The starting design is a 66-residue minibinder that lays three strands and their neighbouring loops across a largely helical surface of the bacterial tRNA threonylcarbamoyladenosine biosynthesis protein TsaB.

The target's sequence is: MKLLALETATEACSAAVWIDGAVFECYELAPRRHAALILPMIEMVLAEAGLTIHQLDALAVGRGPGAFTGVRIAIGVVQGMAFASDLPVAPISTLAALALGTARETGQTRIAAALDARMGEVYWGTWAVTDEATQWLAEEQVCAPSQVTAPPGEWFGAGSGWTTYSQILSQRLIASGWKGDCYPRAGDVARLAADPGRRSEWLTAEQVRPVYLRNQVVSRS

The binder begins as: DLEEKFVEILKEKGLNADEVKIFENDDDEIKIVYFKDKDSGNEFLLLFDFDDDDDDDDFKLFPLER

Predicted complex (target, then binder):
């Protein structure tokens, strides 16, 4: 199995190649630099893996939720690559990738992922993490931090939403701790996409779409 | 017509574009563009940033080659 994964939905920018359990990743914390960095990163990780795009079995993408422009960069690049190569695309939750990466770094297994969604809201989800897999425990939300929900038990907080709103979030659940400087990584997008149980979720280039969660209906004015 | 605009932009860079396709085509400043070079038959992907003020690097070509 040979996968190329992208993740650009937060302040971090990364690309990764997965080859039979080995991960080659290029990662940079680079706010507002995603458009300049993502294609060079892809070139770098393909070269390190000794692969061309046509040798891949699939693409994988952090499909959001996240920063509007950042999510669209990754989706558009993956659509273009899949169009040219006739490769399928594994759509991966940005929150799931954040949860997996945080679990790997901390040893925590119950992750409450929160990204600062601006305008007084968070992107939110709760994940049980075992080895290199995530188990969705509740639907992803976009809401005020005072309105998040979590199943009973202790949770470890992950992501920028915890930096901004830890006091409010800690009133909504039992937090064992939190780490706000965790970001989703393309390596974790790839690890999730490599799960054989996700193959039924793979899409064509035309089917891949961002997940915004926030319904931003613009008033006509 | 946006495809025609990109054909024109690419021609100014010495590239004879064919089969131009734009992905995630919204009102955003950033466009992801596929094209085939008519002369070589090579395929490319690029990111074009309309709102890149003083940056002289308009876009970077990514070859979609074997």
């Amino acid at each position: 199995m040979k996968l190329l994964a992208l993740e650009t939905a937060t302040e971090a920018c990364s690309a990764a190649v997965w080859i039979d359990g080995a991960v080659f990743e290029c990662y940079e914390l680079a706010p507002r630099r995603h458009a300049a960095l993502i294609l060079p990163m892809i070139e770098m990780v393909l070269a390190e893996a000794g692969l061309t795009i046509h040798q891949l079995d699939a693409l994988a993408v952090g499909r959001g939720p996240g920063a509007f422009t950042g999510v669209r960069i990754a989706i558009g690049v993956v659509q273009g690559m899949a169009f040219a190569s006739d490769l399928p695309v594994a759509p991966i939750s940005t929150l799931a990738a954040l949860a997996l990466g945080t679990a790997r770094e901390t040893g925590q297994t119950r992750i409450a992922a929160a990204l600062d969604a601006r305008m007084g809201e968070v992107y939110w989800g709760t994940w049980a993490v075992t080895d290199e897999a995530t188990q969705w425990l509740a639907e992803e939300q976009v809401c005020a931090p005072s309105q998040v929900t979590a199943p009973p038990g202790e949770w470890f907080g992950a992501g920028s939403g915890w930096t901004t709103y830890s006091q409010i979030l800690s009133q909504r659940l039992i937090a064992s701790g939190w780490k706000g400087d965790c970001y989703p990584r393309a390596g974790d997008v790839a690890r999730l996409a490599a799960d054989p149980g996700r193959r039924s979720e793979w899409l064509t280039a035309e089917q891949v779409r961002p997940v915004y969660l926030r319904n931003q209906v613009v008033s006509r004015s | 017509d946006l495809e025609e605009k990109f054909v024109e932009i690419l021609k100014e860079k010495g590239l004879n574009a064919d089969e131009v396709k734009i992905f995630e085509n919204d009102d955003d400043e950033i466009k992801i563009v596929y094209f085939k070079d008519k002369d070589s038959g090579n395929e490319f992907l690029l990111l074009f940033d309309f709102d890149d003020d003083d940056d002289d690097d308009d876009f970077k070509l990514f070859p979609l080659e074997r």

On the binder's first strand, Lys21 and Phe23 meet target Phe83, and Phe23 also covers target Gly76, Gln79 and Gly80. On the second, Ile30 rests against target Ile73, Ile32 against target Gly76 and Val77, and Tyr34 against target Phe83 and Ala84. On the third, Leu45 meets target Val77 and Gly80, and Leu47 meets target Ala35 and Leu39.

In the binder's loops, Glu24 and Asp28 form salt bridges with target Arg72. Phe62 nestles among target Leu39, Ile42, Glu43, Ile53 and Met81, while Leu64 touches target Ala84 and makes a backbone hydrogen bond to target His54.

All structures and outcomes here are predictions, with no binding measurements behind them. Every edit is made to the binder, and each design is compared with the template, meaning the best design so far.

What happens with Lys21→Ile/Leu45→Ser/Leu47→Lys/Phe62→Val? The design ranks far worse than the template, and it cannot be placed reliably on the target. Serine offers little to cover target Val77, lysine brings a charge toward target Leu39, and valine has much less reach than the ring it replaces. Lost hydrophobic contact is a likely cause, though no single edit can be blamed.

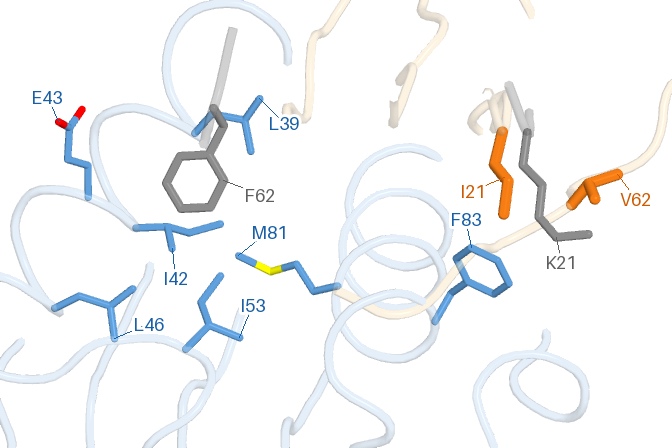
Phe62→Val/Lys21→Ile is laid onto the template's pose near target Leu39, Met81 and Phe83, with old side chains gray, new ones orange and target residues blue. Here and below, any dashes link polar atoms that lie close in one sampled model; a bond that most other predictions lack is treated as absent in the text.

How does Lys21→Ile/Glu24→Phe/Asp28→Tyr/Glu65→Leu fare? It underperforms in silico. Binder Ile21 still meets target Phe83, and binder position 65 stays marginal. In the acidic loop, however, Phe24 only grazes target Arg72 and Tyr28 finds no lasting partner, so both salt bridges disappear. Their loss plausibly outweighs new contacts elsewhere, such as binder Ile32 reaching target Ile73.

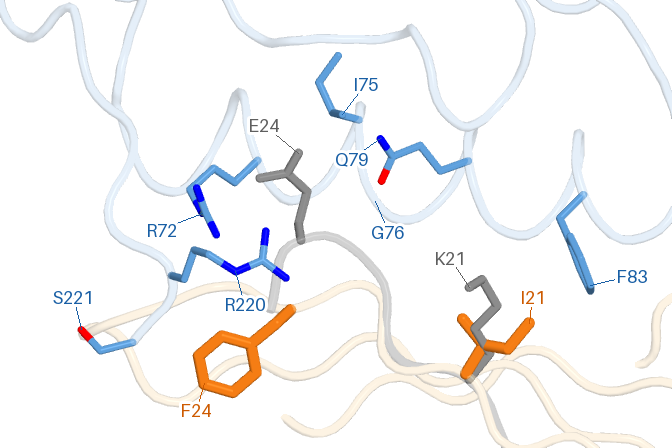
Glu24→Phe/Lys21→Ile is shown with target Arg72, Gln79 and Phe83.

Where does Ile30→Val/Leu46→Ser/Leu47→Met/Leu64→Ala land? It ranks far worse, with no dependable bound arrangement. Valine and alanine shorten side chains that reach target Ile73 and Ala84, methionine puts a more flexible chain beside target Leu39, and serine replaces a strand leucine that hardly meets the target. Several modest losses may add up, perhaps including support for the binder's own fold.

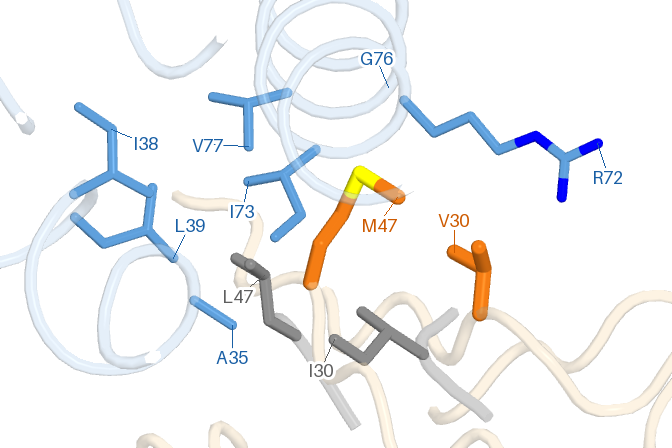
Leu47→Met/Ile30→Val appears beside target Ala35, Leu39 and Ile73.

What comes of Ile30→Trp/Ile32→Phe, both on the second strand? This design underperforms badly in silico, and its position on the target is uncertain. The template's isoleucines lie against the target helix bearing Ile73, Gly76 and Val77. Aromatic rings are hydrophobic too, but their bulk may hold the strand away from that helix.

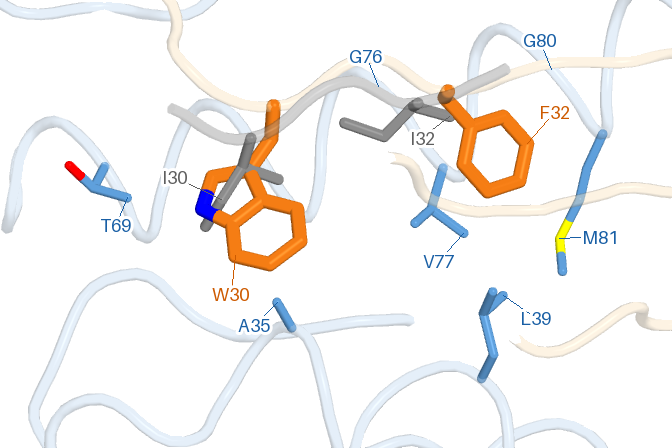
Ile32→Phe/Ile30→Trp is drawn with target Thr69, Gly76 and Val77.

And Glu24→Tyr/Tyr34→Arg? The pair ranks far worse and yields no trustworthy complex. Tyrosine cannot reproduce the glutamate's salt bridge to target Arg72, and arginine puts a charge where a ring lies against target Phe83 and Ala84. Either change could account for the result.

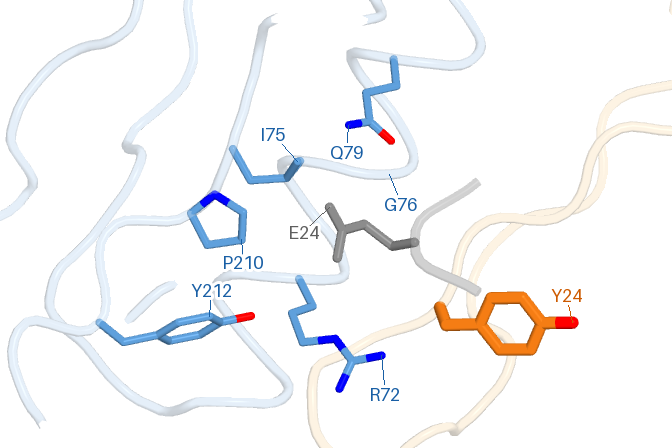
Glu24→Tyr is laid onto the template's pose near target Arg72, Ile75 and Pro210.

Which way does Tyr34→Gln/Leu47→Gly/Lys60→Arg/Glu65→Asp move the design? It ranks far worse, and no clear binding mode emerges. The edits at binder positions 60 and 65 conserve charge at the fringe of the interface, so suspicion falls on the others. Glutamine removes the ring beside target Phe83, while glycine leaves no side chain for target Ala35 and Leu39 and tends to loosen a strand.

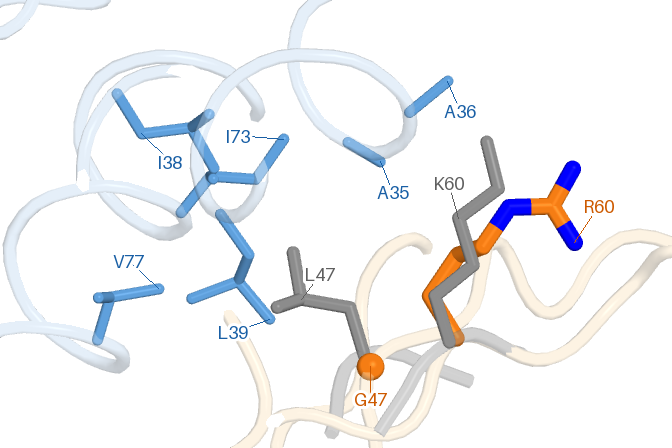
Lys60→Arg/Leu47→Gly is overlaid on the template's pose by target Ala35, Ile38 and Leu39.

What should we expect from Tyr34→Phe/Leu47→Tyr? In silico it underperforms by a wide margin. Binder Phe34 keeps the contacts with target Phe83 and Ala84, but Tyr47 touches target Ala35 while losing target Leu39. The backbone hydrogen bond from binder Leu64 to target His54 also goes. A large ring with a polar tip seems a poor fit at position 47, although the edit is not tested alone.

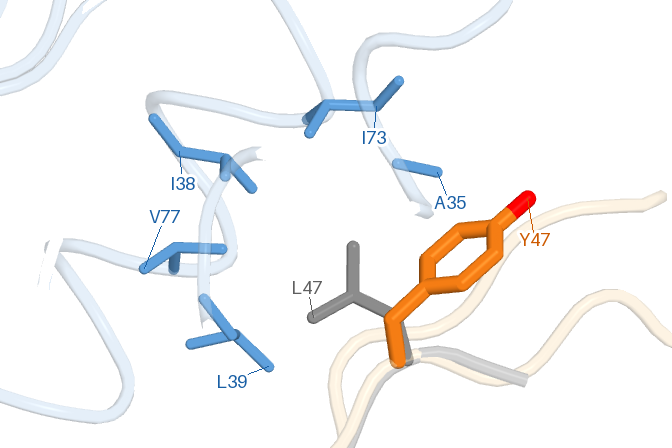
Leu47→Tyr is shown among target Ala35, Leu39 and Val77.

How about Ile32→Asp/Tyr34→Leu/Leu47→Val/Leu64→Gln? The result ranks far worse, without a credible placement on the target. Aspartate brings a charge to the strand position facing target Gly76 and Val77, where burial would probably be costly, and glutamine makes the contact with target Ala84 more polar. The effects of the smaller side chains at binder positions 34 and 47 cannot be separated from these.

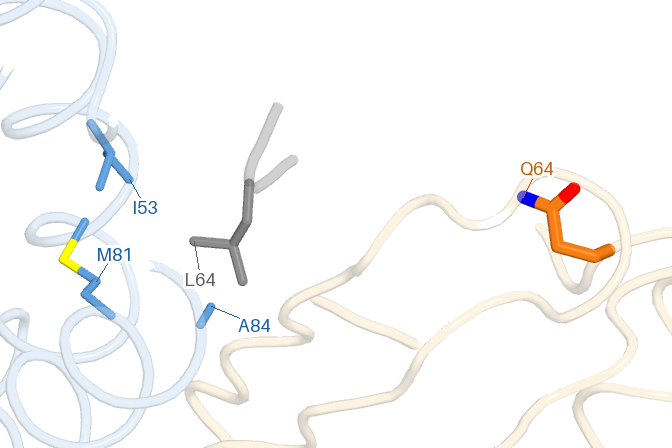
Leu64→Gln is laid onto the template's pose beside target Ile53, Met81 and Ala84.

What does Ile30→Gln/Phe62→Lys do? It underperforms heavily in silico, leaving the complex unresolved. In the template, binder Ile30 meets target Ile73 and binder Phe62 occupies the patch around target Leu39, Ile42 and Met81. An amide and a charged amine both prefer water, which probably makes them poor partners for these mostly nonpolar surfaces.

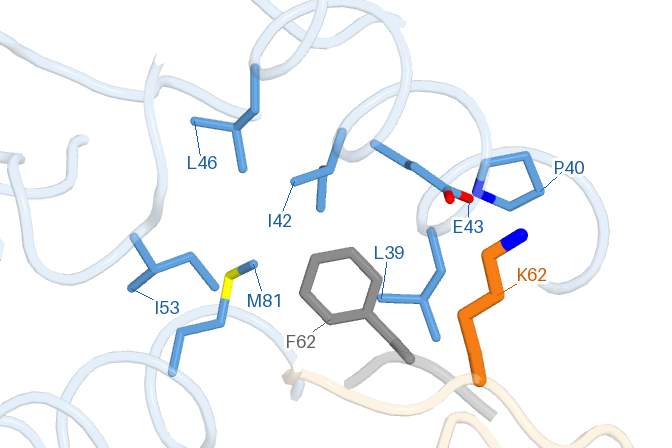
Phe62→Lys is overlaid on the template's pose among target Leu39, Ile42, Glu43 and Met81.

Suppose we make Phe23→Tyr/Glu43→Leu: what follows? The design ranks far worse, and its docking is unreliable. Binder Phe23 lies over target Gly76 and Gly80, whose lack of side chains lets a ring approach the helix closely, perhaps leaving no room for a hydroxyl. Binder Glu43, on the third strand, only brushes target Ala84, but its replacement may contribute too.

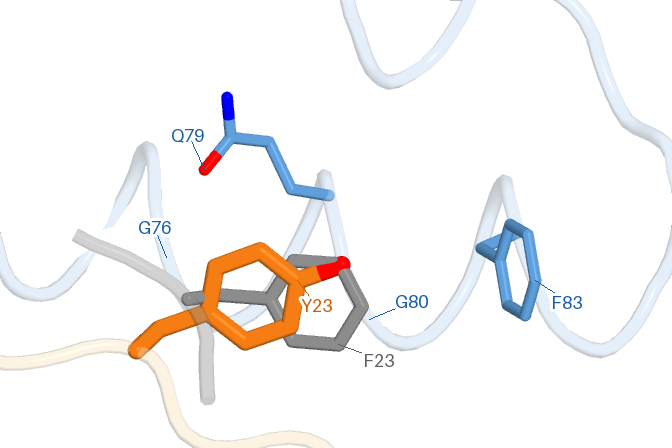
Phe23→Tyr appears with target Gly76, Gln79, Gly80 and Phe83.

How does Leu47→Val/Asp57→Glu compare? It outperforms the template in silico, and both edits are carried forward. Binder Val47 keeps the leucine's contacts with target Ala35 and Leu39, while loop position 57 has no lasting target contact before or after. The contacts therefore do not explain the gain, though valine's preference for strands may help.

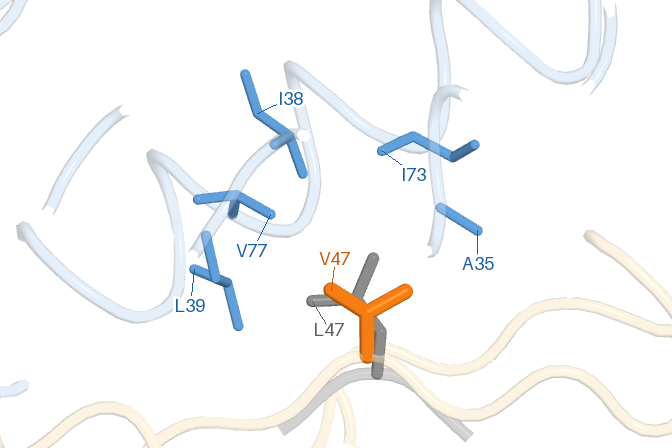
Leu47→Val is drawn among target Ala35, Leu39 and Val77.

What is the effect of Glu24→Asn/Glu29→Pro/Ile32→Val/Leu64→Phe? This design ranks better and becomes the template, with all four edits kept. Binder Phe64 retains the contacts that leucine makes in the preceding template, with target Met81 and Ala84, adds target Ile53, and makes the backbone hydrogen bond to target His54. Its ring may fill that nonpolar corner more fully.

Binder Val32 still meets target Gly76 and Val77, Pro29 has no steady partner, and Asn24 keeps target Arg72 while giving up target Ile75 and Gly76. Nearby, binder Asp28 gains a salt bridge to target Arg72 that the preceding template lacks, as binder Asp27 loses a hydrogen bond to target Thr69. The credit belongs to the edits as a group.

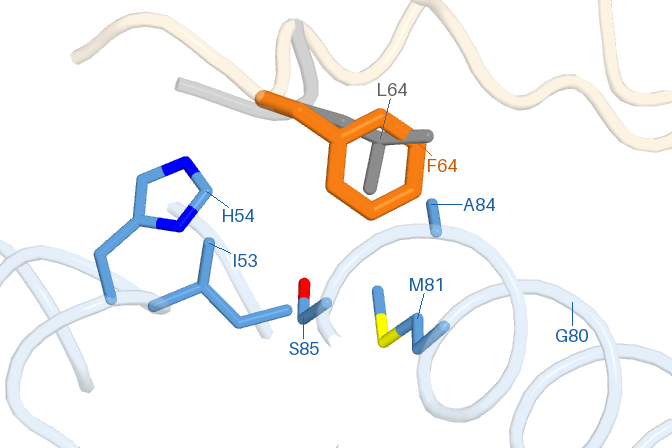
Leu64→Phe is shown with target Ile53, His54, Met81 and Ala84.

Where does Asp28→Thr/Lys60→Gln leave us? It ranks far worse than the template, and the binder shifts on the target. Binder Thr28 still touches target Arg72, but without the salt bridge or the hydrogen bond to target Thr69. Binder Gln60 trades target Pro40 for target Leu39 and a hydrogen bond to the backbone of target Ala35, while the first strand loses some contact. The aspartate may help hold the binder in register.

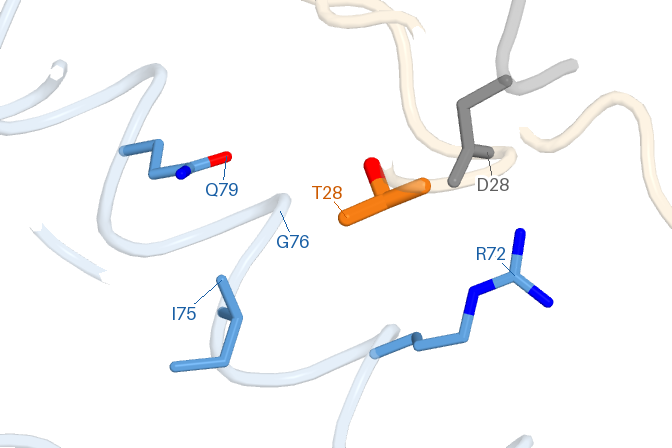
Asp28→Thr is shown near target Arg72 and Gly76, with the old binder laid onto the new pose.

What about Asp18→Glu/Asn25→Glu/Phe44→Tyr/Val47→Ile? It ranks about level with the template, which stays in place. Binder Ile47 keeps target Ala35 and Leu39 and adds target Val77, while binder positions 18 and 44 remain out of steady contact. Binder Glu25 forms a salt bridge with target Arg72 as binder Asp28 loses its own, so the arginine may simply be exchanging partners.

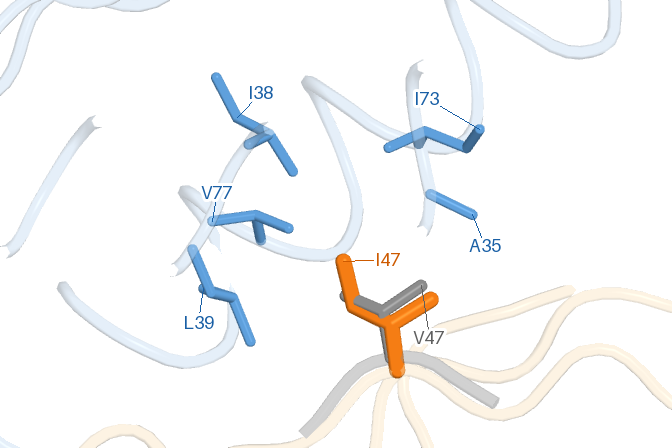
Val47→Ile appears among target Ala35, Leu39 and Val77.

How does the design respond to Asn24→Asp/Leu46→Trp/Phe62→Arg/Arg66→Asn? It underperforms sharply in silico. The binder moves, and none of the new side chains holds a target contact. The largest loss is at binder position 62, where arginine gives up the whole patch around target Leu39, Ile42 and Met81, probably because its charge resists burial. Binder Phe64 also loses target Met81 and the hydrogen bond to target His54.

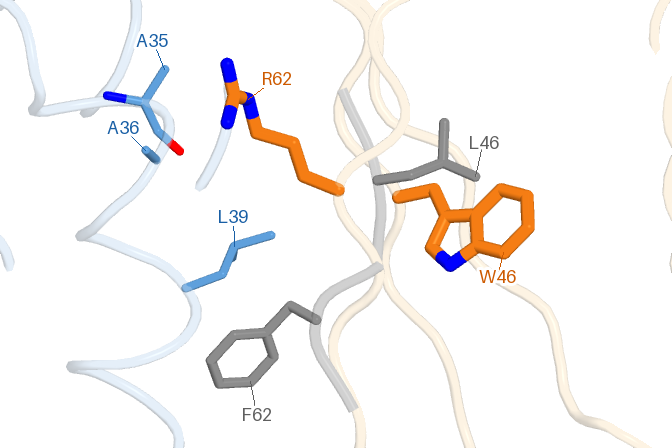
Phe62→Arg/Leu46→Trp is drawn by target Ala35, Ala36 and Leu39, with the old binder laid onto the new pose.

What do we get from Leu45→Ser/Leu46→Phe/Leu61→Ala/Phe62→Glu? We get a design that ranks far worse and has no convincing bound structure. Binder positions 46 and 61 scarcely engage the target, but Leu45 covers target Val77, Gly80 and Met81, which serine is unlikely to match. Glutamate at binder position 62 would sit among nonpolar side chains and near the like charge of target Glu43, a plausible double penalty.

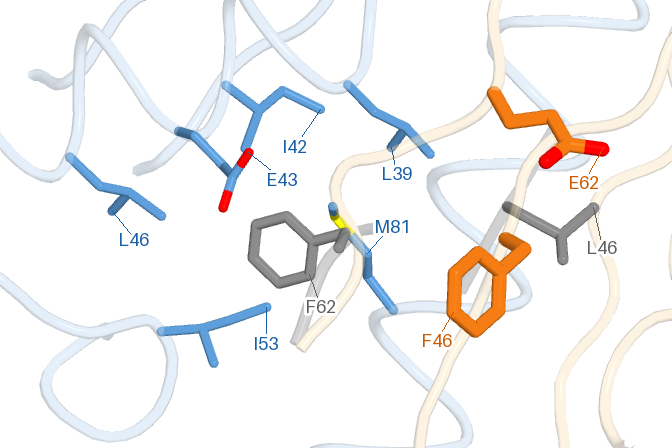
Phe62→Glu/Leu46→Phe is laid onto the template's pose near target Leu39, Glu43 and Met81.

How does Asp28→Thr/Ile30→Leu turn out? It underperforms the template by a large margin in silico. Binder Thr28 only skims target Phe68 and Arg72, losing the salt bridge and the hydrogen bond to target Thr69, while binder Leu30 keeps target Ile73 but loses target Ala35. Farther away, binder Phe62 parts from target Ile53, and the hydrogen bond to target His54 goes. Both designs with Thr28 rank far worse, which points to the aspartate's value without isolating it.

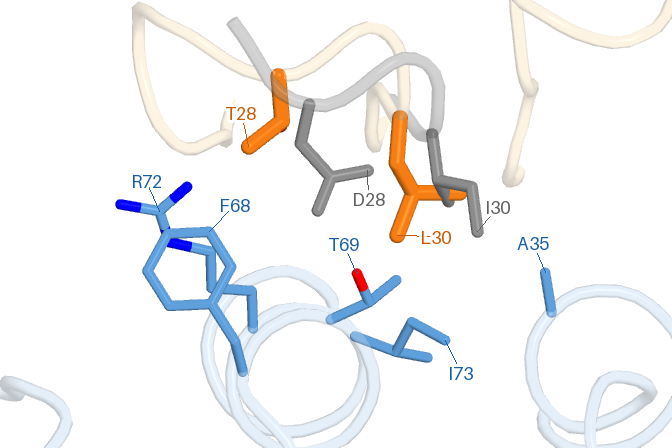
Ile30→Leu/Asp28→Thr is shown with target Ala35, Thr69, Arg72 and Ile73.

The best design overall, which ranks better than the start and has a confidently predicted interface, carries Glu24→Asn/Glu29→Pro/Ile32→Val/Leu47→Val/Asp57→Glu/Leu64→Phe.

Its sequence is: DLEEKFVEILKEKGLNADEVKIFNNDDDPIKVVYFKDKDSGNEFLLVFDFDDDDDDEDFKLFPFER

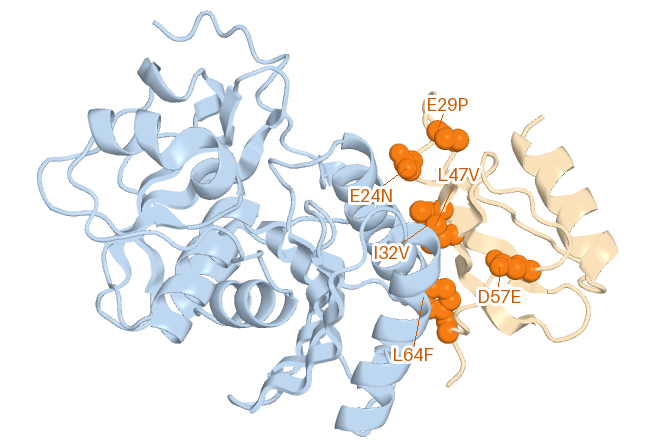
The whole complex shows the target in pale blue and the binder in pale orange, with side chains that differ from the start as orange spheres.

So what does this target want from a binder? The predictions favor a closely fitted hydrophobic sheet: Phe23 over target Gly76 and Gly80, an aromatic ring at position 34 beside target Phe83, and aliphatic side chains at positions 30, 32, 45 and 47. Valine suffices at 32 and 47, and isoleucine appears tolerated at 47. In the binder's loops, they favor phenylalanines at 62 and 64 around target Ile53 and Met81, a backbone hydrogen bond to target His54, and an acidic partner for target Arg72, supplied in the best design by binder Asp26 and Asp28.

Since the edits come in groups, these preferences are inferences. On that footing, the predictions argue against charged or polar side chains on the hydrophobic face, especially at binder position 62, against bulky rings at 30, 32 and 47 or an added hydroxyl at 23, and against stripping the acidic loop of its salt bridges to target Arg72.